# Mutating an antibody Fv against a GIY-YIG domain protein

The target was a GIY-YIG domain-containing protein from Fusobacterium.

Target sequence: MKYYVYFLRCEDDSIYIGISRNVEKRFQEHLEKKGAKYTKSHPVTKILFSMACESKSEALKLEYFFKSWTKKQKEKFLQKASEEWGRSLYQRKKWEAKEERKKYKKRIDRFSIL

Starting Fv, numbered sequentially along each chain: VH: QVQLVQSGAEVKKPGSSVKVSCKASGGSLYKEGLSWVRQAPGQGLEWMGWILQRFWNDNYAQKFQGRVIITADESSNTAYMELNSLKSEDTAVYYCAKSVDPDGSSSLSFLLFIMAIWGQGTMVTVSS VL: DIVLTQTPLSLPVSLGDQASISCRSSQSILGSDGNSYLHWYLQKPGQSPKLLIYKVSNRASGVPDRFSGSGSGTDFTLKISRVEAEDLGVYFCSQTFNTRTITFGAGTKLELK

In silico complex, binder last:
């Protein structure tokens, strides 16, 4: 079961960082003020970023690393990641379309491409 | 396998700047942190800062904040350390060092900052 | 900043002696993953530092088993069971627990009597 490190925006413009196995469910808990102590007094507004980790241990290490950043460093990362995600989504859509055509032909040949 | 080769020795005047290069071969500088460490003659090791290209992040020791700039060029697989407003106390050997996960399997090797691979060092002499 | 205090600063030995070097941290460097982020480097005369031991007790590739590391929390020890000529040089401990400010000990010079 994968763990995720995630960043939330709070209404006071602050950033909350946490880990979860299910970011959408955890975000809902934060919205209902059932989450962390910080987010009970700093209402969350949206999910800014999430990243899959292979284990809880890796998620905790990455969370600690991100929490050590200044707000300026966190904002720079989020901006750059958002720009990269936009490009990645476009390239993924192109790749998926190309791979779908390959998978259709490769099912006849009994191969799949990952 | 991975090797770091630094630029040659330099003699500089006080008030000038120096830019030392560190070129990697046999592996990429993109995924792992790269640190710069200096050693004044007869002295210990002093960490200056690191760059982590994967997360667009860098970090400097407070002593060097505002004087040091660490950059990297992914296309040439080369990192740089520029130290400005040189003083005689900046006379030292400057090393680049690459983080590697010695366990060999972590996707988070960049978080370890274990300096497993070192360049040969670059002597920078600051004298009037 | 996390201060690492090495003792002794100079350690004269005869070949074949056992050597022991201490590194004490001003605060705990034990991570939530159960690892202490303390590492040992050896710098031989005229050479770059080389990684010797990482995360307290793990020998880097090619490091002889006469080198061993131990400790936890704030107190760490490097031992050499039988000193050989190639072991002479300066030993530095380092911590990467605080990645915003990586620090080194002052070094311990292992030298012949």
């Amino acid at each position: 079961m994968k763990y995720y490190v995630y960043f939330l925006r709070c209404e006071d413009d602050s950033i909350y960082i946490g880990i979860s196995r299910n970011v959408e469910k955890r975000f809902q808990e934060h919205l209902e003020k059932k989450g962390a102590k910080y987010t009970k007094s700093h209402p969350v507004t949206k999910i800014l970023f999430s990243m899959a980790c292979e284990s809880k241990s890796e998620a905790l290490k990455l969370e600690y690393f991100f929490k050590s950043w200044t707000k300026k460093q966190k904002e720079k990362f989020l901006q750059k990641a958002s720009e990269e995600w936009g490009r990645s989504l476009y390239q993924r859509k192109k790749w998926e379309a190309k791979e779908e055509r390959k998978k259709y032909k490769k099912r006849i040949d009994r191969f799949s491409i990952l | 396998q991975v090797q770091l080769v630094q630029s040659g020795a330099e003699v500089k005047k006080p008030g000038s700047s120096v830019k030392v290069s560190c070129k990697a071969s046999g592996g990429s500088l993109y995924k792992e942190g790269l640190s710069w460490v200096r050693q004044a003659p007869g002295q210990g090791l002093e960490w200056m800062g690191w760059i982590l290209q994967r997360f667009w992040n860098d970090n400097y020791a407070q002593k060097f904040q505002g004087r040091v700039i660490i950059t990297a060029d992914e296309s040439s697989n080369t990192a740089y350390m520029e130290l400005n407003s040189l003083k005689s106390e900046d006379t030292a050997v400057y090393y680049c060092a690459k983080s590697v996960d010695p366990d060999g399997s972590s996707s988070l090797s960049f978080l370890l900052f274990i300096m497993a691979i070192w360049g040969q060092g670059t002597m920078v002499t600051v004298s009037s | 900043d996390i201060v690492l205090t090495q003792t002794p600063l100079s350690l004269p030995v005869s070949l074949g002696d056992q050597a022991s070097i201490s590194c004490r941290s001003s605060q705990s460097i034990l991570g939530s993953d159960g690892n202490s982020y303390l590492h040992w480097y050896l710098q031989k005369p005229g050479q770059s530092p080389k990684l010797l031991i990482y995360k307290v007790s793990n020998r880097a590739s090619g490091v002889p088993d006469r080198f061993s590391g131990s400790g936890s929390g704030t107190d760490f020890t490097l031992k050499i069971s039988r000193v050989e000529a190639e072991d002479l040089g300066v030993y530095f401990c380092s911590q990467t627990f605080n990645t915003r400010t990586i620090t080194f000990g002052a070094g311990t010079k292992l030298e012949l009597k």

All structures and outcomes described here were predicted, and none came from measurement.

## Variant 1

Mutating heavy Phe55 to Ile, heavy Asp58 to Tyr and heavy Leu112 to Glu brought a large predicted loss against the starting design, which remained the template. In CDR-H2, Phe55 had nestled among target Met51, Leu62, Phe65, Phe66, Trp69 and Phe77, while the Asp58 backbone hydrogen-bonded to target Gln73. Leu112, in CDR-H3, had only grazed target Lys61. The variant could not be placed reliably. Isoleucine may have filled the hydrophobic patch poorly, but its effect was not isolated.

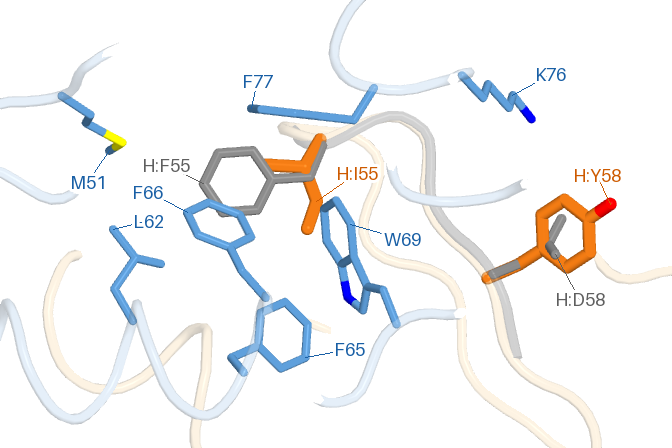
Heavy Phe55 to Ile and Asp58 to Tyr laid onto the template's pose, with old side chains gray, new ones orange and target residues, including Phe65, Trp69 and Phe77, blue. Throughout, dashed lines are the polar contacts of just the one model drawn; the discussion ignores those that don't recur across predictions.

## Variant 2

Heavy Asp58 to Tyr with heavy Phe113 to Leu was predicted to be strongly deleterious and was discarded. Phe113, in CDR-H3, had rested against target Phe65. No dependable binding mode emerged, so the lost ring, the added bulk at heavy 58, or both could have been responsible.

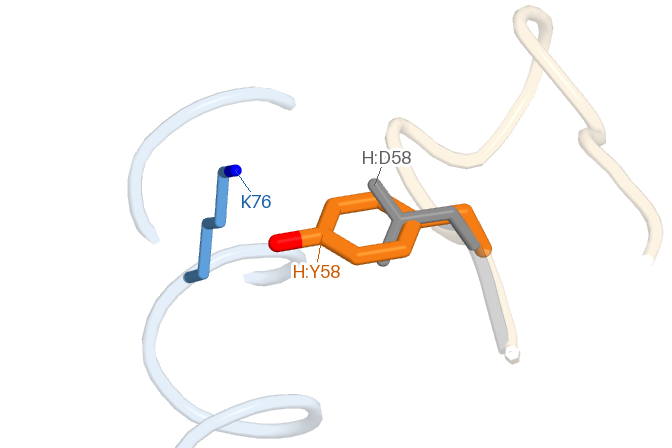
Heavy Asp58 to Tyr, with target Lys76.

## Variant 3

Heavy Phe55 to His and heavy Asn57 to Leu together were predicted to be very harmful, and the template stood. Asn57, in CDR-H2, had touched target Trp69 and hydrogen-bonded to Gln73. The new complex was too uncertain to interpret, although polar histidine seemed a poor match for the greasy surroundings of Phe55.

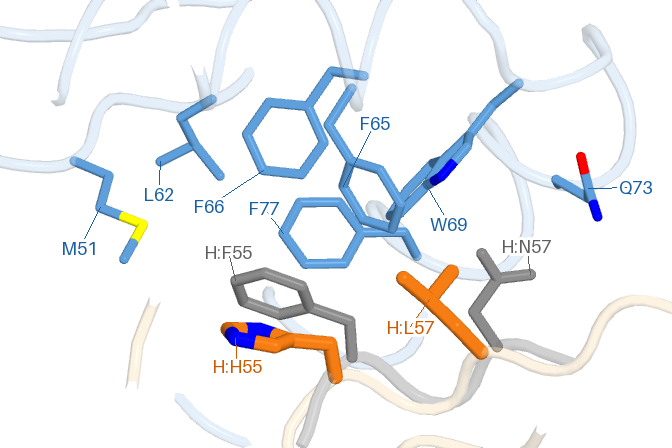
Heavy Phe55 to His and Asn57 to Leu laid onto the template's pose, near target Phe65, Trp69, Gln73 and Phe77.

## Variant 4

The combination of heavy Asp58 to Ser, heavy Leu112 to Asp and light Asp33 to Tyr was predicted to be neutral and was not kept. Ser58 preserved the bond to target Gln73, as a backbone interaction allows. Asp112 formed a salt bridge with target Lys61, and Tyr33, in CDR-L1, brushed target Ser57, Leu60 and Lys61. The bridge may have barely repaid the cost of stripping water from its charges.

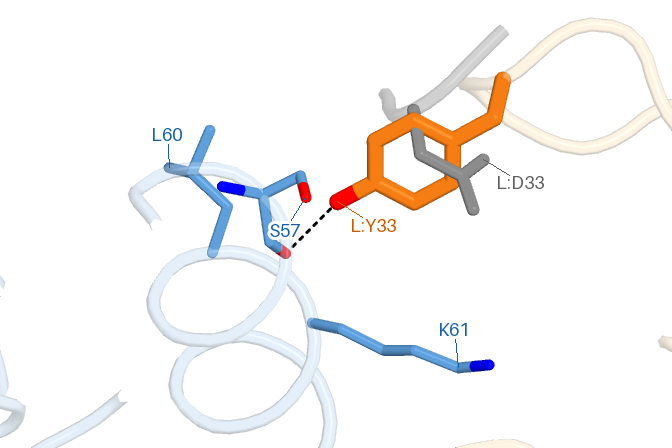
Light Asp33 to Tyr, with target Ser57, Leu60 and Lys61.

## Variant 5

Heavy Leu111 to Val with light Ser32 to Arg gave a predicted gain and became the template. In CDR-H3, Leu111 had contacted target Lys61, Leu62 and Phe65, whereas the shorter valine reached only Phe65. In CDR-L1, Ser32 had lacked a stable partner, but arginine lay against target Leu60 and formed a salt bridge with Glu63, despite approaching the like-charged Lys67. Light Asp33, Tyr37 and Thr99 also gained contacts, so broader light-chain involvement was a plausible explanation, though neither mutation was tested alone.

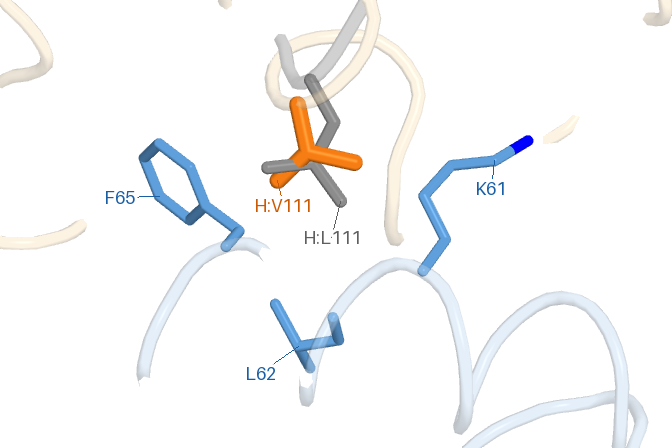
Heavy Leu111 to Val, with target Lys61, Leu62 and Phe65.

## Variant 6

Changing heavy Phe55 to Tyr and heavy Asp58 to Asn produced a predicted loss, and both were dropped. Asn58 kept the backbone bond. Tyr55 still met target Trp69 and Phe77 but gave up Met51, Phe65 and Phe66, suggesting that this nonpolar patch accommodated a hydroxyl poorly.

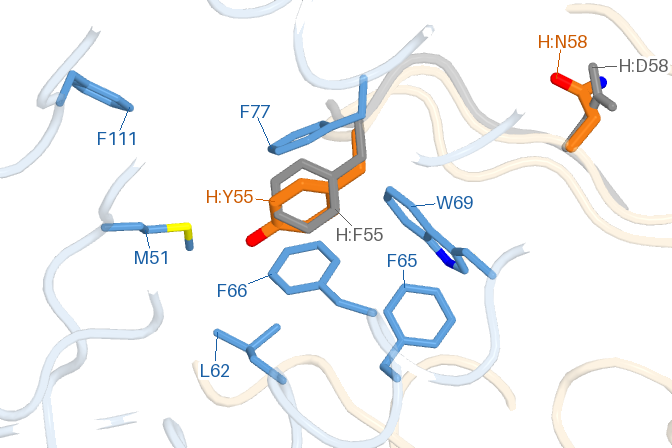
Heavy Phe55 to Tyr and Asp58 to Asn, with target Met51, Phe65, Phe66, Trp69 and Phe77.

## Variant 7

Light Asp33 to Leu plus light Tyr37 to Phe was predicted to be harmful, leaving the template unchanged. These CDR-L1 residues had leaned on target Ser57 and Lys61, respectively. Leu33 merely skimmed the surface, Phe37 made no lasting contact, and heavy Leu112 also lost target Lys61. Polar groups may have suited this edge of the site better.

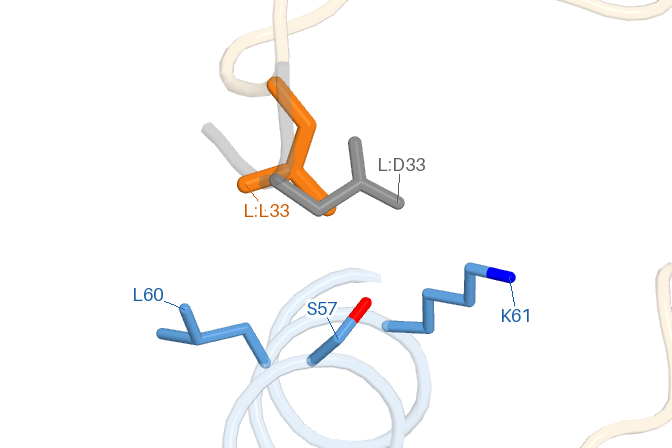
Light Asp33 to Leu, with target Ser57, Leu60 and Lys61.

## Variant 8

With heavy Trp50 to Val and heavy Trp56 to Ser, the predicted loss was large, and neither was retained. In CDR-H2, Trp50 had touched target Phe65, and Trp56 had covered the helical target residues Phe77, Lys80, Ala81 and Glu84. Valine made no steady contact, and serine offered only a backbone hydrogen bond to target Lys76. Small side chains probably could not replace the surface buried by the indole rings.

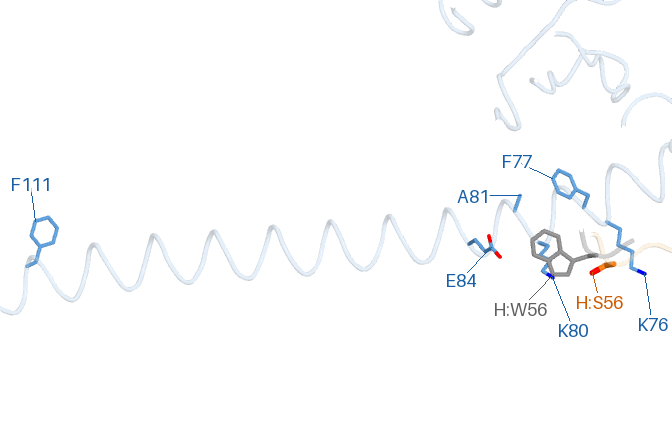
Heavy Trp56 to Ser, with target Lys76, Phe77, Lys80, Ala81 and Glu84.

## Variant 9

Together, heavy Leu29 to Ile, heavy Asn57 to Val and light Thr99 to Leu were predicted to be beneficial, and all entered the template. Val57 gave up the hydrogen bond to target Gln73 but stayed against Trp69 and Gln73 and added Phe65. Leu99, in CDR-L3, touched target Phe65 as threonine had, while heavy 29, in CDR-H1, remained out of contact. A few light-chain contacts disappeared, but more nonpolar surface around target Phe65 may have outweighed them.

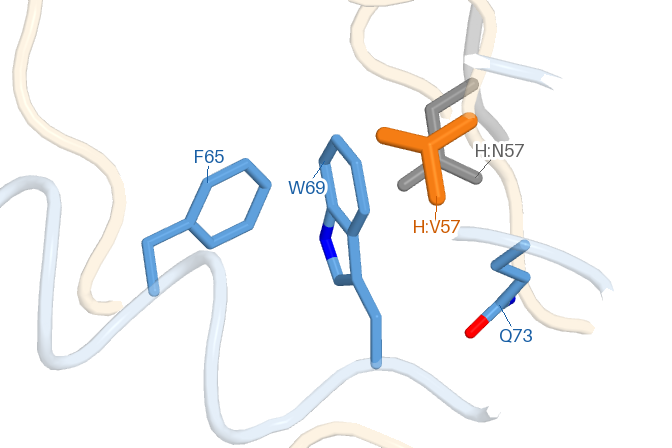
Heavy Asn57 to Val, with target Phe65, Trp69 and Gln73.

## Variant 10

Heavy Asp103 to Ser and heavy Leu108 to Val, both in CDR-H3, were jointly predicted to be harmless but offered no advantage and were left behind. Heavy 103 had no stable target contact in either form. Val108 kept leucine's contacts with target Glu58 and Leu62 and added Lys61, suggesting that a long side chain was unnecessary there.

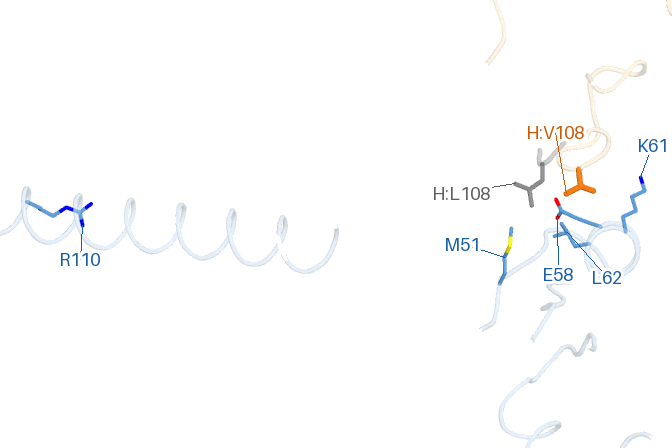
Heavy Leu108 to Val, with target Glu58, Lys61 and Leu62.

## Variant 11

A variant carrying heavy Ser107 to Pro, heavy Phe110 to Gly and light Asn98 to Asp was predicted to be neutral, so the template stayed. Pro107 lost a faint contact with target Glu58, and Asp98, in CDR-L3, gained one with target Tyr64. Phe110 had no persistent contact in this template, which may explain why CDR-H3 tolerated losing that ring.

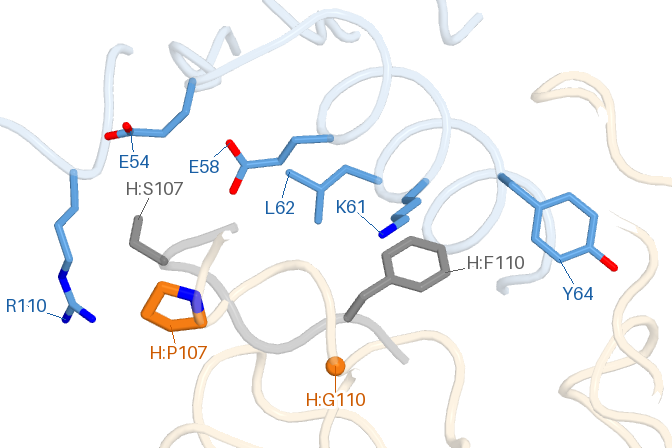
Heavy Ser107 to Pro and Phe110 to Gly, with target Glu58, Lys61, Leu62 and Tyr64.

## Variant 12

Light Arg32 to Tyr with light Tyr37 to Asp was predicted to be highly deleterious and was rejected. In this template, Arg32 had simply sat near target Lys67, and Tyr37 had no steady partner. Tyr32 met target Leu60 and Asp37 formed a salt bridge with target Lys61, but the Fv shifted on the target. These apparently favorable contacts did not explain the loss.

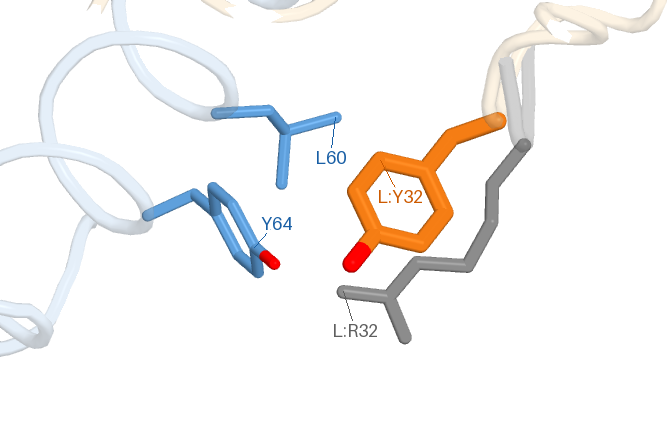
Light Arg32 to Tyr, with the template laid onto the variant's pose, near target Leu60 and Tyr64.

## Variant 13

Mutating heavy Trp56 to Gln and heavy Ser107 to His led to a large predicted loss, and the pair was set aside. Of tryptophan's partners, Gln56 retained only target Lys80, while His107 grazed target Met51 and Ala52. The Fv moved, and heavy Phe55 and Val57 lost some hydrophobic contacts. As in variant 8, removing the indole was a likely cause, though not an isolated one.

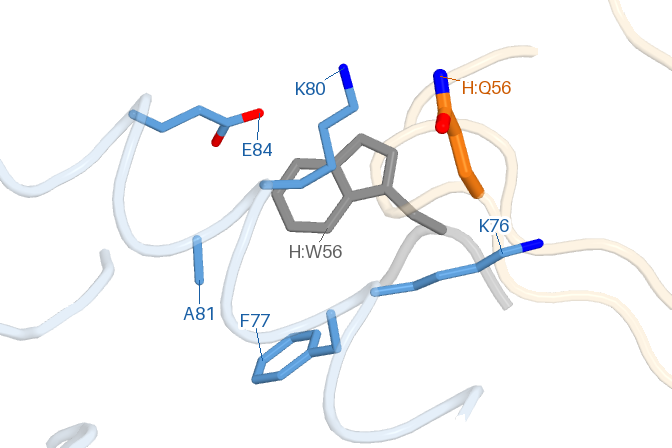
Heavy Trp56 to Gln, with target Phe77, Lys80, Ala81 and Glu84.

## Variant 14

Heavy Leu108 to Ala combined with light Gly31 to Arg was predicted to be helpful, and both were adopted. Ala108 touched target Glu58, Lys61 and Leu62, while Arg31, in CDR-L1, lay against target Tyr64, where glycine had made no stable contact. Valine at heavy 108 had made the same contacts as alanine without a gain, hinting that arginine against the aromatic ring mattered, although alanine could also have contributed.

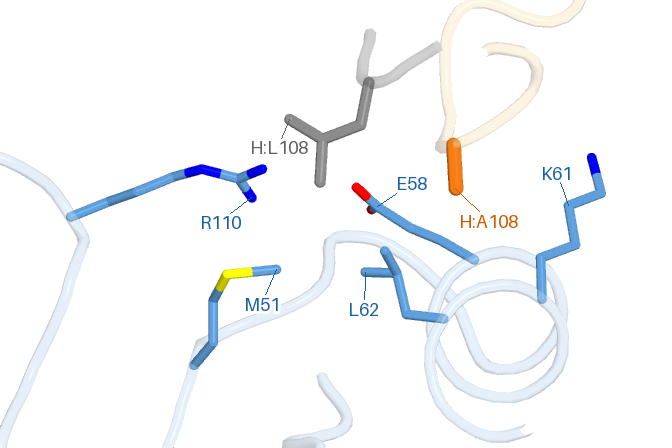
Heavy Leu108 to Ala, with target Glu58, Lys61 and Leu62.

## The resulting design and the target's preferences

Variant 14 was the best overall, with a large predicted gain over the start. It carried heavy Ile29, Val57, Ala108 and Val111, and light Arg31, Arg32 and Leu99.

Final Fv: VH: QVQLVQSGAEVKKPGSSVKVSCKASGGSIYKEGLSWVRQAPGQGLEWMGWILQRFWVDNYAQKFQGRVIITADESSNTAYMELNSLKSEDTAVYYCAKSVDPDGSSSASFVLFIMAIWGQGTMVTVSS VL: DIVLTQTPLSLPVSLGDQASISCRSSQSILRRDGNSYLHWYLQKPGQSPKLLIYKVSNRASGVPDRFSGSGSGTDFTLKISRVEAEDLGVYFCSQTFNLRTITFGAGTKLELK

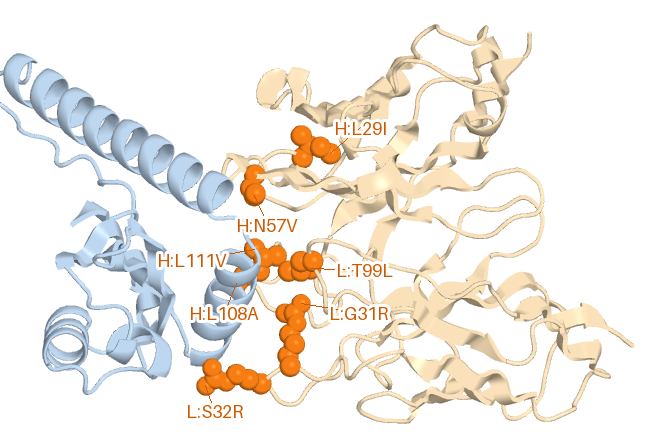
The final complex, with the target pale blue, the binder pale orange and side chains that differ from the start as orange spheres.

The predictions favored a hydrophobic core built on CDR-H2, with phenylalanine at heavy 55 in the target's aromatic patch and tryptophan at heavy 56 across the helix bearing target Phe77. Around target Phe65, they favored the nonpolar set of heavy Trp50, Leu52, Val57, Val111 and Phe113 and light Leu99. A small side chain sufficed at heavy 108, and arginines at light 31 and 32 each accompanied a gain.

The predictions disfavored variants that replaced heavy Phe55, shrank heavy Trp56, placed tyrosine at heavy 58 or replaced light Tyr37, although each of these came with other mutations. A new salt bridge to target Lys61 was no guarantee of a predicted gain.